A nanobody against a DUF1579 domain-containing protein

The surface this nanobody covers on its target, a DUF1579 domain-containing protein, centres on one loop and the strands beside it. Neighbouring loops add small polar residues and several arginines. Every structure and outcome here comes from computational prediction, and none has been measured in an experiment.

Target sequence: MGDFDFYVGTWNVVNRRLRERLTGSDEWEEFPGVSVAHGFFGGGGNFDEITFPTKGFSGATLRIFDPSTEQWSIYWMNSGRGELEQPPMVGRFVDGVGRFYADDKHEGRPVRCRFIWSEITATTARWEQAFSVDGERTWETNWIMTSTRAAD

Starting nanobody: EVQLVESGGRLVRTGGSLRLSCAASGFTSNIYSVGWFRQAPGKEREVVAAIFIYNGIYWHADSVKGRFTISRDNAKNTVYLQMNSLKPEDTAVYYCAAYTLYDDYSSEPDYWGQGTQVTVSS

Here is the predicted structure of the unmutated complex.
Amino acid sequence: MGDFDFYVGTWNVVNRRLRERLTGSDEWEEFPGVSVAHGFFGGGGNFDEITFPTKGFSGATLRIFDPSTEQWSIYWMNSGRGELEQPPMVGRFVDGVGRFYADDKHEGRPVRCRFIWSEITATTARWEQAFSVDGERTWETNWIMTSTRAAD
Amino acid sequence: EVQLVESGGRLVRTGGSLRLSCAASGFTSNIYSVGWFRQAPGKEREVVAAIFIYNGIYWHADSVKGRFTISRDNAKNTVYLQMNSLKPEDTAVYYCAAYTLYDDYSSEPDYWGQGTQVTVSS
């Protein structure tokens, strides 16, 4: 509980995203983002909207702590779609590093999806997404967000 | 279909100011974001500012931050670029462009204006 309180506020985000996933390619693109996050439920909830001005879309993320399991559920919404993505990413923080998992699909192919929140300070944070197609034996990182807290 | 028309480009002296306008018409309810791009002779087109229409969140490239300000007037379906403290290196054709399609892997706007020339003389 309270594990996402560090993220409350406004962040400038440098996005690096793999252009083709699960092809062996190492071709990346870079683009800006702006995230605005709020806390609620006394640290048991967190919500943000991240805007990607040069990509023409935004996303929203809802993060809810379940005291009975001591885990967070993380839900994504895209501005161009009228749905809350299911299933949520589920996981927790251990020693300042958050790891969250879900089963998902990429172009119809089953994948295991992982988020890692790391390198967290008062003014920085790192998030990454990776896919595994071999039962978590190997992972291909396909999106990295390097965030710096905006002035004031 | 969305149509974008830029206006306001002209010759100005170094240190001067200029305001560009981008008027959108047609099926504008699906416009998510508008960007200002520029292309100087012999250089690749670059984005200098962008704004989200529904919430006003904006971004400026480092090369123009503090000098240019993007803004919107939703009632007029118009986005502006206020350019202050102009330098000769700001000389370019300026284009506005709109994103109307969702594709989180797309890097290109869906619609482009014709461009407006800005020339900054010493």

Residues are numbered sequentially along each chain, not by an antibody scheme. The target's central loop runs from Phe52 to Ser58, and all three of the binder's recognition loops meet it: CDR1 through Ser33, CDR2 through Ala50, Phe52, Tyr54 and Trp59, and CDR3 through Tyr99, Tyr102 and Asp104. Every change is made in the binder, and each variant is built on and compared with the best design so far.

The first variant changes Ala50 to Asn and Tyr58 to Glu in CDR2, and the result is a predicted loss. Ala50 rests against target Pro53, while Tyr58 only grazes target Val34. The variant cannot be placed reliably on the target, so a poor fit of polar Asn beside the proline is only an inference. The starting design stays.

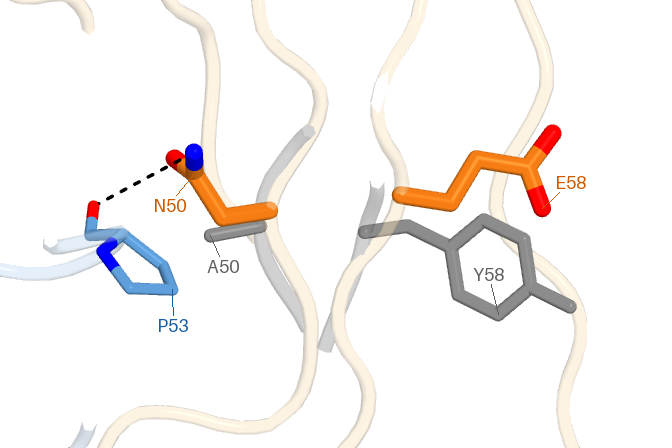
Ala50 to Asn and Tyr58 to Glu with target Pro53, showing old side chains in gray, new ones in orange and target residues in blue. Here and below, any dashes link polar atoms that lie close in one sampled model; the text counts only contacts that most of the models share.

Changing Leu101 to Tyr and Asp104 to Glu in CDR3 is expected to help. Neither residue at 101 holds a steady contact, and Glu104, like Asp, lies against target Phe57 and hydrogen bonds through its backbone to target Arg17. Elsewhere, binder Asn55 gains a hydrogen bond to target Thr51, but the changed residues' own contacts do not explain the gain. Both changes are carried forward.

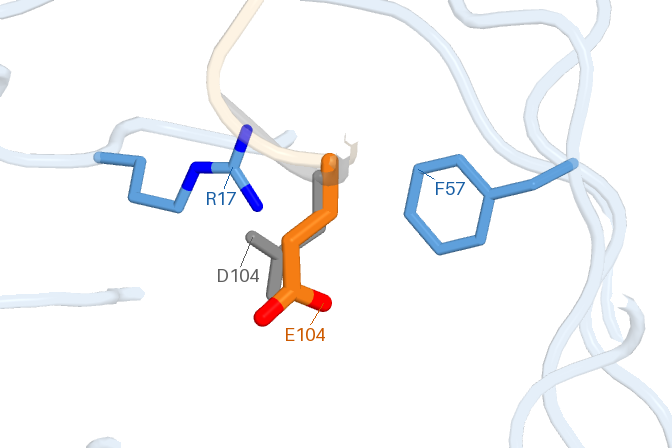
Asp104 to Glu, with target Arg17 and Phe57.

Asn55 to Tyr with Trp59 to Ser, both in CDR2, gives a large predicted loss and is dropped. Asn55 supplies the bond to target Thr51, and the broad ring of Trp59 covers target Pro32 and Thr54. No dependable arrangement emerges for the variant. Serine probably cannot replace that cover, though either change could be responsible.

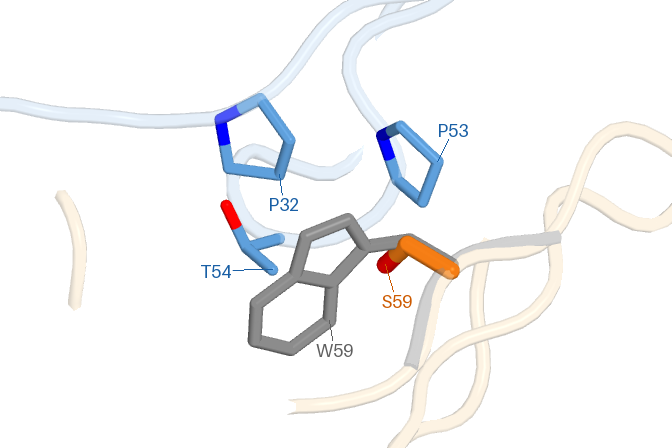
Trp59 to Ser, laid onto the earlier design's pose, with target Pro32, Pro53 and Thr54.

Ser33 to Tyr and Asn55 to His are together expected to hurt badly, and neither is kept. Ser33 hydrogen bonds to the backbone of target Pro53, and Asn55 to target Thr51. The new contacts are uncertain, but a bulky ring plausibly lacks room where a small hydroxyl reaches the target's backbone.

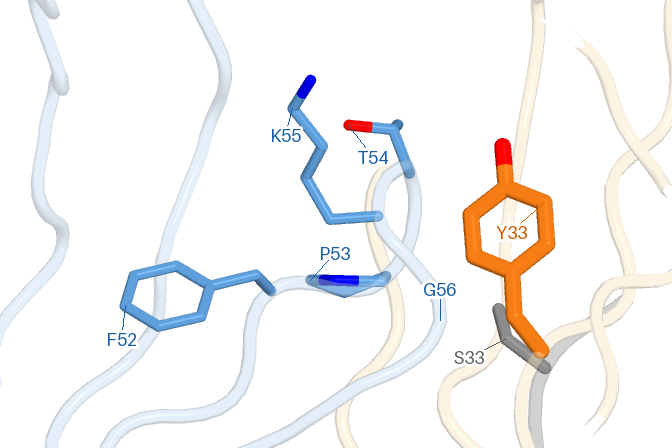
Ser33 to Tyr, laid onto the earlier design's pose, with target Phe52 through Gly56.

Changing Asn55 to Trp and Tyr58 to Leu brings a large predicted loss, with no trustworthy placement, and is set aside. Since Tyr58 hardly meets target Val34, suspicion falls on removing the amide that bonds to target Thr51. Tyr, His and Trp at 55 have all fared poorly, although each came with a second change.

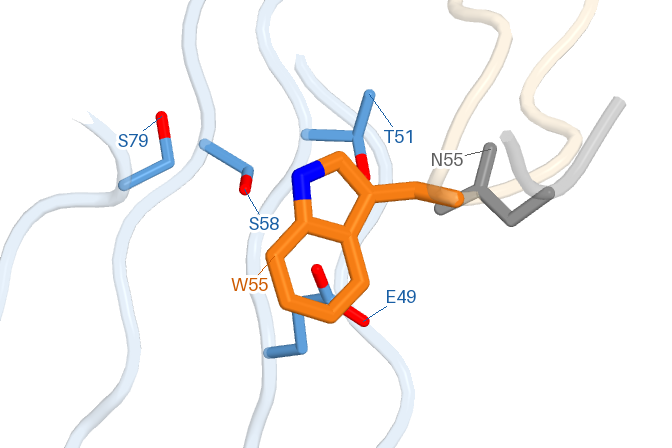
Asn55 to Trp, laid onto the earlier design's pose, with target Glu49, Thr51, Ser58 and Ser79.

Phe52 to Thr in CDR2 with Tyr102 to Ser in CDR3 yields a large predicted gain. Binder Phe52 lies against target Thr51, Phe57 and Ser58, whereas Thr keeps only the first. Position 102 trades contact with target Phe57 and Gly80 for a backbone-to-backbone hydrogen bond with target Gly56, which binder Tyr99 no longer touches. In CDR1, Tyr32 now bonds to the backbone of target Phe52 and Phe57 and meets target Lys55. Removing two rings may let the central loop settle closer. This becomes the best design so far.

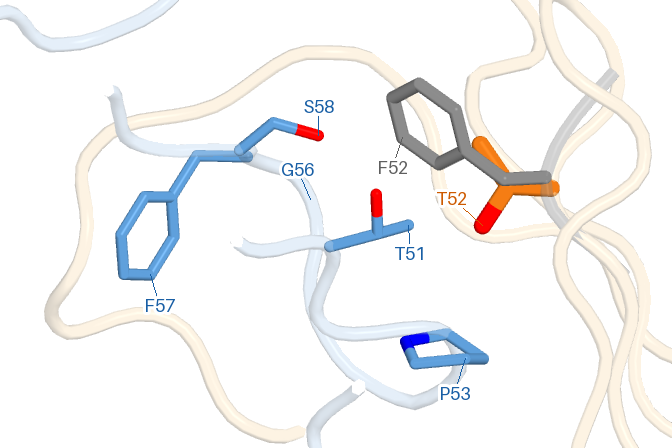
Phe52 to Thr, with target Thr51, Pro53, Gly56, Phe57 and Ser58.

Tyr32 to Ser plus Glu104 to Leu is expected to hurt greatly and is discarded. Ser32 touches only target Gly56, giving up tyrosine's hydrogen bonds to target Phe52, Phe57 and Ser58. Leu104 retains the contacts with target Arg17 and Phe57 but cannot form the salt bridge that Glu now makes with target Arg81. Either loss of polar bonding could matter.

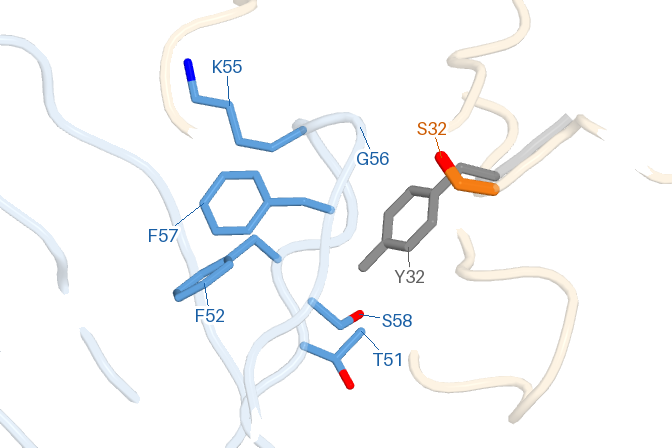
Tyr32 to Ser, with target Thr51, Phe52 and Lys55 through Ser58.

With Ala50 to Asp and, in CDR3, Tyr105 to Asp, the predicted loss is large. Asp50 still meets target Pro53, while position 105 loses its faint contact with target Arg17 and Arg21. Binder Tyr32 and Ser33 each lose a bond to the central loop's backbone, although binder Asp103 gains a salt bridge to target Arg81. A charge pressed against proline may unsettle the fit. Neither change is kept.

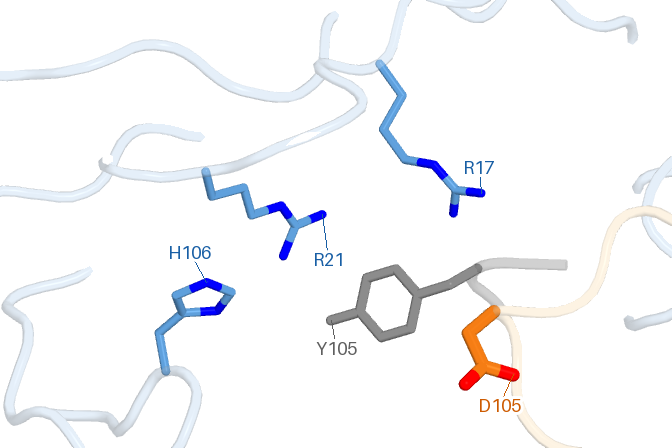
Tyr105 to Asp, with target Arg17, Arg21 and His106.

Tyr101 to Val with Ser102 to Gly leaves the prediction essentially unchanged. Position 101 only skims the target either way, and Gly102 lacks the backbone bond to target Gly56 here. Binder Tyr32 loses its bonds to the loop's backbone, while binder Glu104 gains one to target Asn78, perhaps in partial compensation. The best design so far stands.

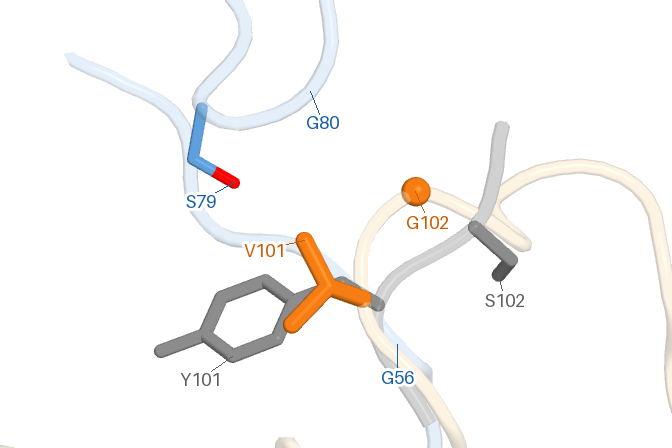
Ser102 to Gly and Tyr101 to Val, with target Gly56, Ser79 and Gly80.

Changing Tyr105 to Asp and Ser107 to Asp in CDR3 is expected neither to help nor to hurt, so the pair is not adopted. Asp105 has no stable partner. Unlike the loosely engaged serine, Asp107 forms salt bridges with target Arg19 and Lys55, but repulsion from target Glu29 may offset them. The result hints that Asp50 was the costlier change when paired with Asp105.

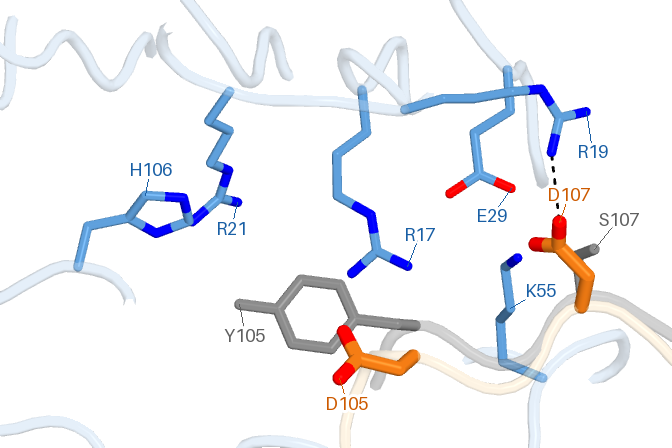
Ser107 to Asp and Tyr105 to Asp, with target Arg17, Arg19, Arg21, Glu29 and Lys55.

Tyr32 to Glu with Thr100 to Leu in CDR3 is a predicted loss. Glu32 lies along target Gly56 and Phe57 and bonds to target Ser79, but lacks tyrosine's hydrogen bonds to the central loop. A carboxylate cannot donate such bonds, which may explain the result, since position 100 just brushes target Gly56 in both designs. The variant is dropped.

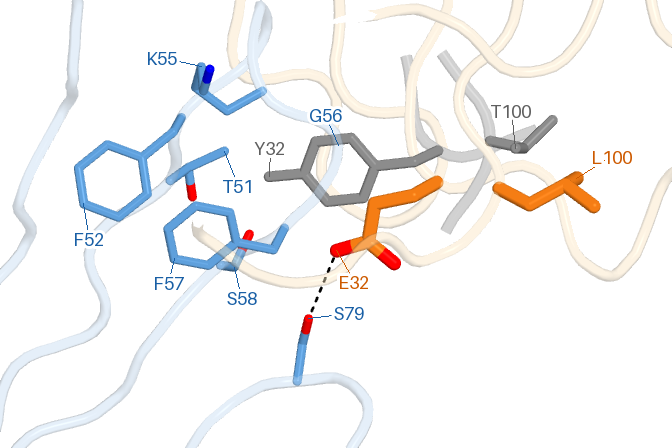
Tyr32 to Glu and Thr100 to Leu, with target Phe52, Gly56, Phe57, Ser58 and Ser79.

Tyr32 to Gln with Ser102 to Gly is a predicted gain. Gln32 gives up target Phe52 and Lys55, but hydrogen bonds to the target's Phe57 backbone, Ser58 and Ser79. Its amide can both donate and accept, which seems to suit these partners. Gly102 keeps the backbone bond to target Gly56 this time, and binder Tyr101 settles against target Ser79 and Gly80. Both changes enter the best design so far.

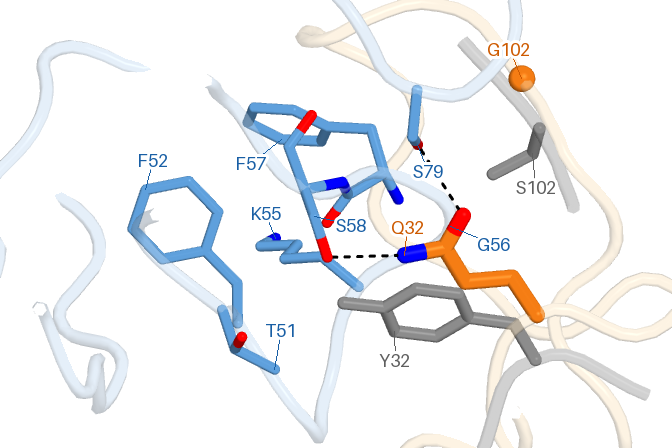
Tyr32 to Gln and Ser102 to Gly, with target Phe52, Gly56, Phe57, Ser58 and Ser79.

Changing Gln32 to Arg and Tyr54 to Ser is expected to hurt severely. Arg32 contacts only target Gly56, bonding to its backbone in place of glutamine's wider network. Tyr54 touches and hydrogen bonds to target Glu49 and Ser58, whereas serine, probably too short, holds on to neither. Both changes are left behind.

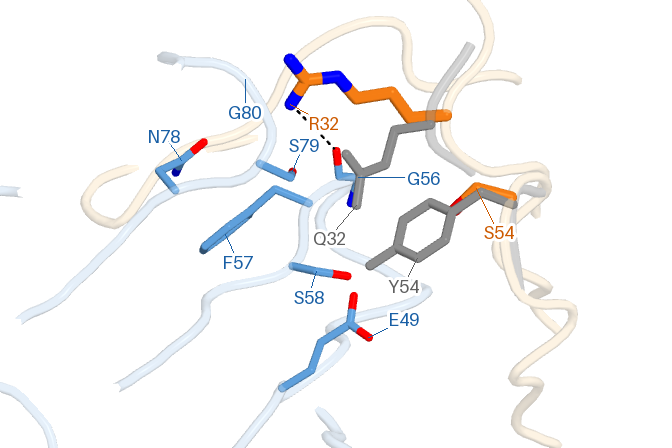
Gln32 to Arg and Tyr54 to Ser, with target Glu49, Gly56, Phe57, Ser58 and Ser79.

Ala50 to Lys with Asp103 to Arg in CDR3 produces a large predicted loss and is not kept. Ala50 now fits against target Pro53 and Thr54, and Asp103 lightly touches target Phe57 and Arg81. The variant's position is unresolved, but lysine may crowd the loop, and arginine may be repelled by target Arg81.

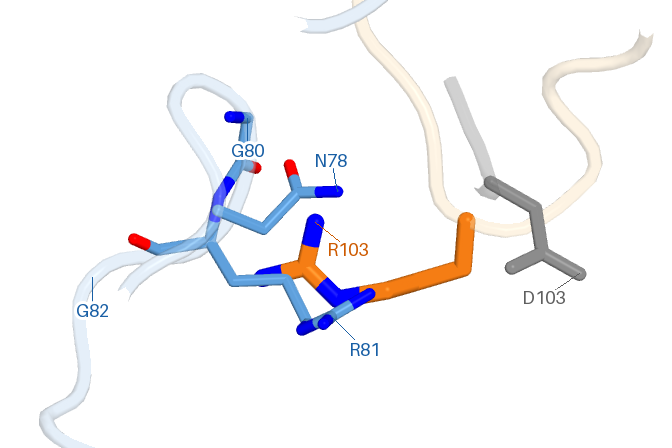
Asp103 to Arg, laid onto the earlier design's pose, with target Asn78, Gly80, Arg81 and Gly82.

For Glu104 to Thr and Ser107 to Asp, the prediction is a large loss. Thr104 preserves the contacts with target Arg17 and Phe57 but loses target Trp76, Asn78 and the Arg81 salt bridge. Asp107 again pairs with target Arg19 and Lys55 near target Glu29. Because Asp107 appeared in a neutral variant, the shorter, uncharged residue at 104 is the likelier cause. Neither change is adopted.

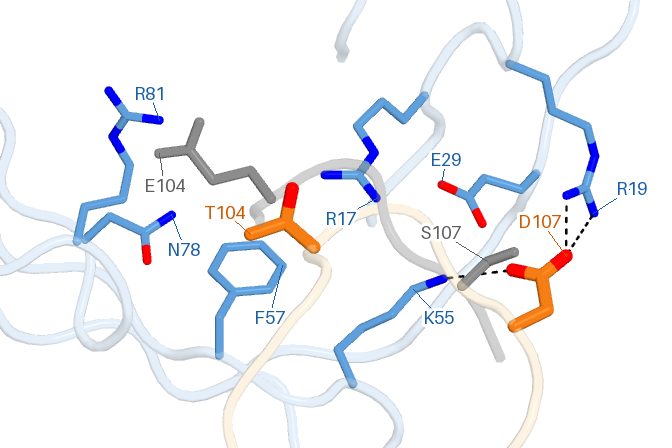
Glu104 to Thr and Ser107 to Asp, with target Arg17, Arg19, Glu29, Lys55, Phe57, Asn78 and Arg81.

Ser33 to Lys combined with Thr100 to Glu is expected to hurt substantially and is set aside. Ser33 bonds to the backbone of target Pro53 and Lys55, while Thr100 scarcely reaches target Gly56. With no reliable model of the new interface, crowding at 33 is an inference, though it also fits the tyrosine variant there.

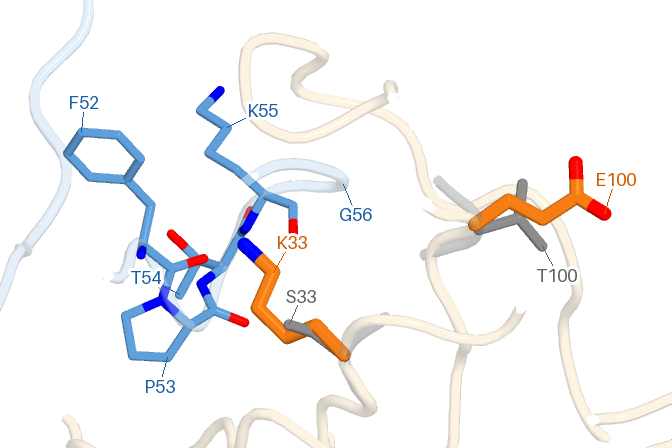
Ser33 to Lys and Thr100 to Glu, laid onto the earlier design's pose, with target Phe52 through Gly56.

Tyr99 to Gln with Asp103 to Leu gives a large predicted loss and is discarded. Tyr99 lies across target Thr54 and Lys55 and bonds to the backbone of the former, whereas Asp103 is peripheral. The variant cannot be positioned with confidence, but losing the ring and its hydroxyl seems the more probable cause.

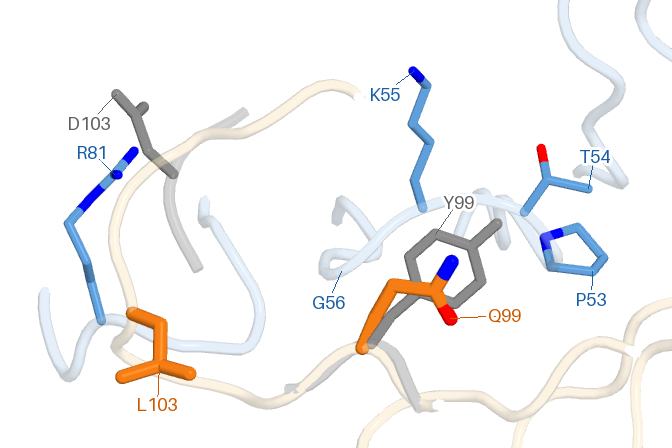
Tyr99 to Gln and Asp103 to Leu, laid onto the earlier design's pose, with target Pro53 through Gly56 and Arg81.

The best design overall differs from the start by Tyr32 to Gln, Phe52 to Thr, Leu101 to Tyr, Tyr102 to Gly and Asp104 to Glu. Together these give a large predicted gain and a confidently modelled interface.

Final nanobody: EVQLVESGGRLVRTGGSLRLSCAASGFTSNIQSVGWFRQAPGKEREVVAAITIYNGIYWHADSVKGRFTISRDNAKNTVYLQMNSLKPEDTAVYYCAAYTYGDEYSSEPDYWGQGTQVTVSS

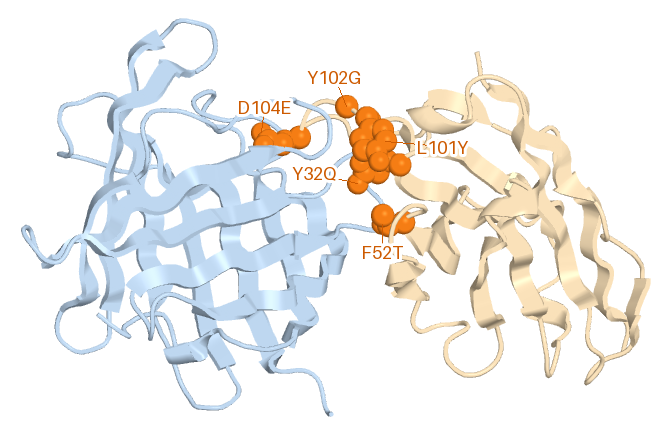
The whole final complex, with the target in pale blue, the binder in pale orange and side chains that differ from the start as orange spheres.

The predictions favor a binder that hydrogen bonds closely to the backbone of the target's central loop. That means a donor and acceptor such as Gln at binder position 32, a small Ser at 33 and Tyr at 99, with compact Ala50, Thr52 and Gly or Ser at 102 leaving room. Around this centre, they favor binder Tyr54 reaching target Glu49 and Ser58, binder Asn55 bonding to target Thr51, and binder Trp59 covering target Pro32 and Pro53. At binder position 104, a long acidic side chain suits target Trp76, Asn78 and Arg81.

The predictions argue against bulk or charge at binder positions 33 and 50, rings at 55, Ser or charged residues at 32, and Leu or Thr at 104. Added salt bridges at the edge bring no evident benefit. Because every variant carries two changes, these preferences for single positions remain inferences.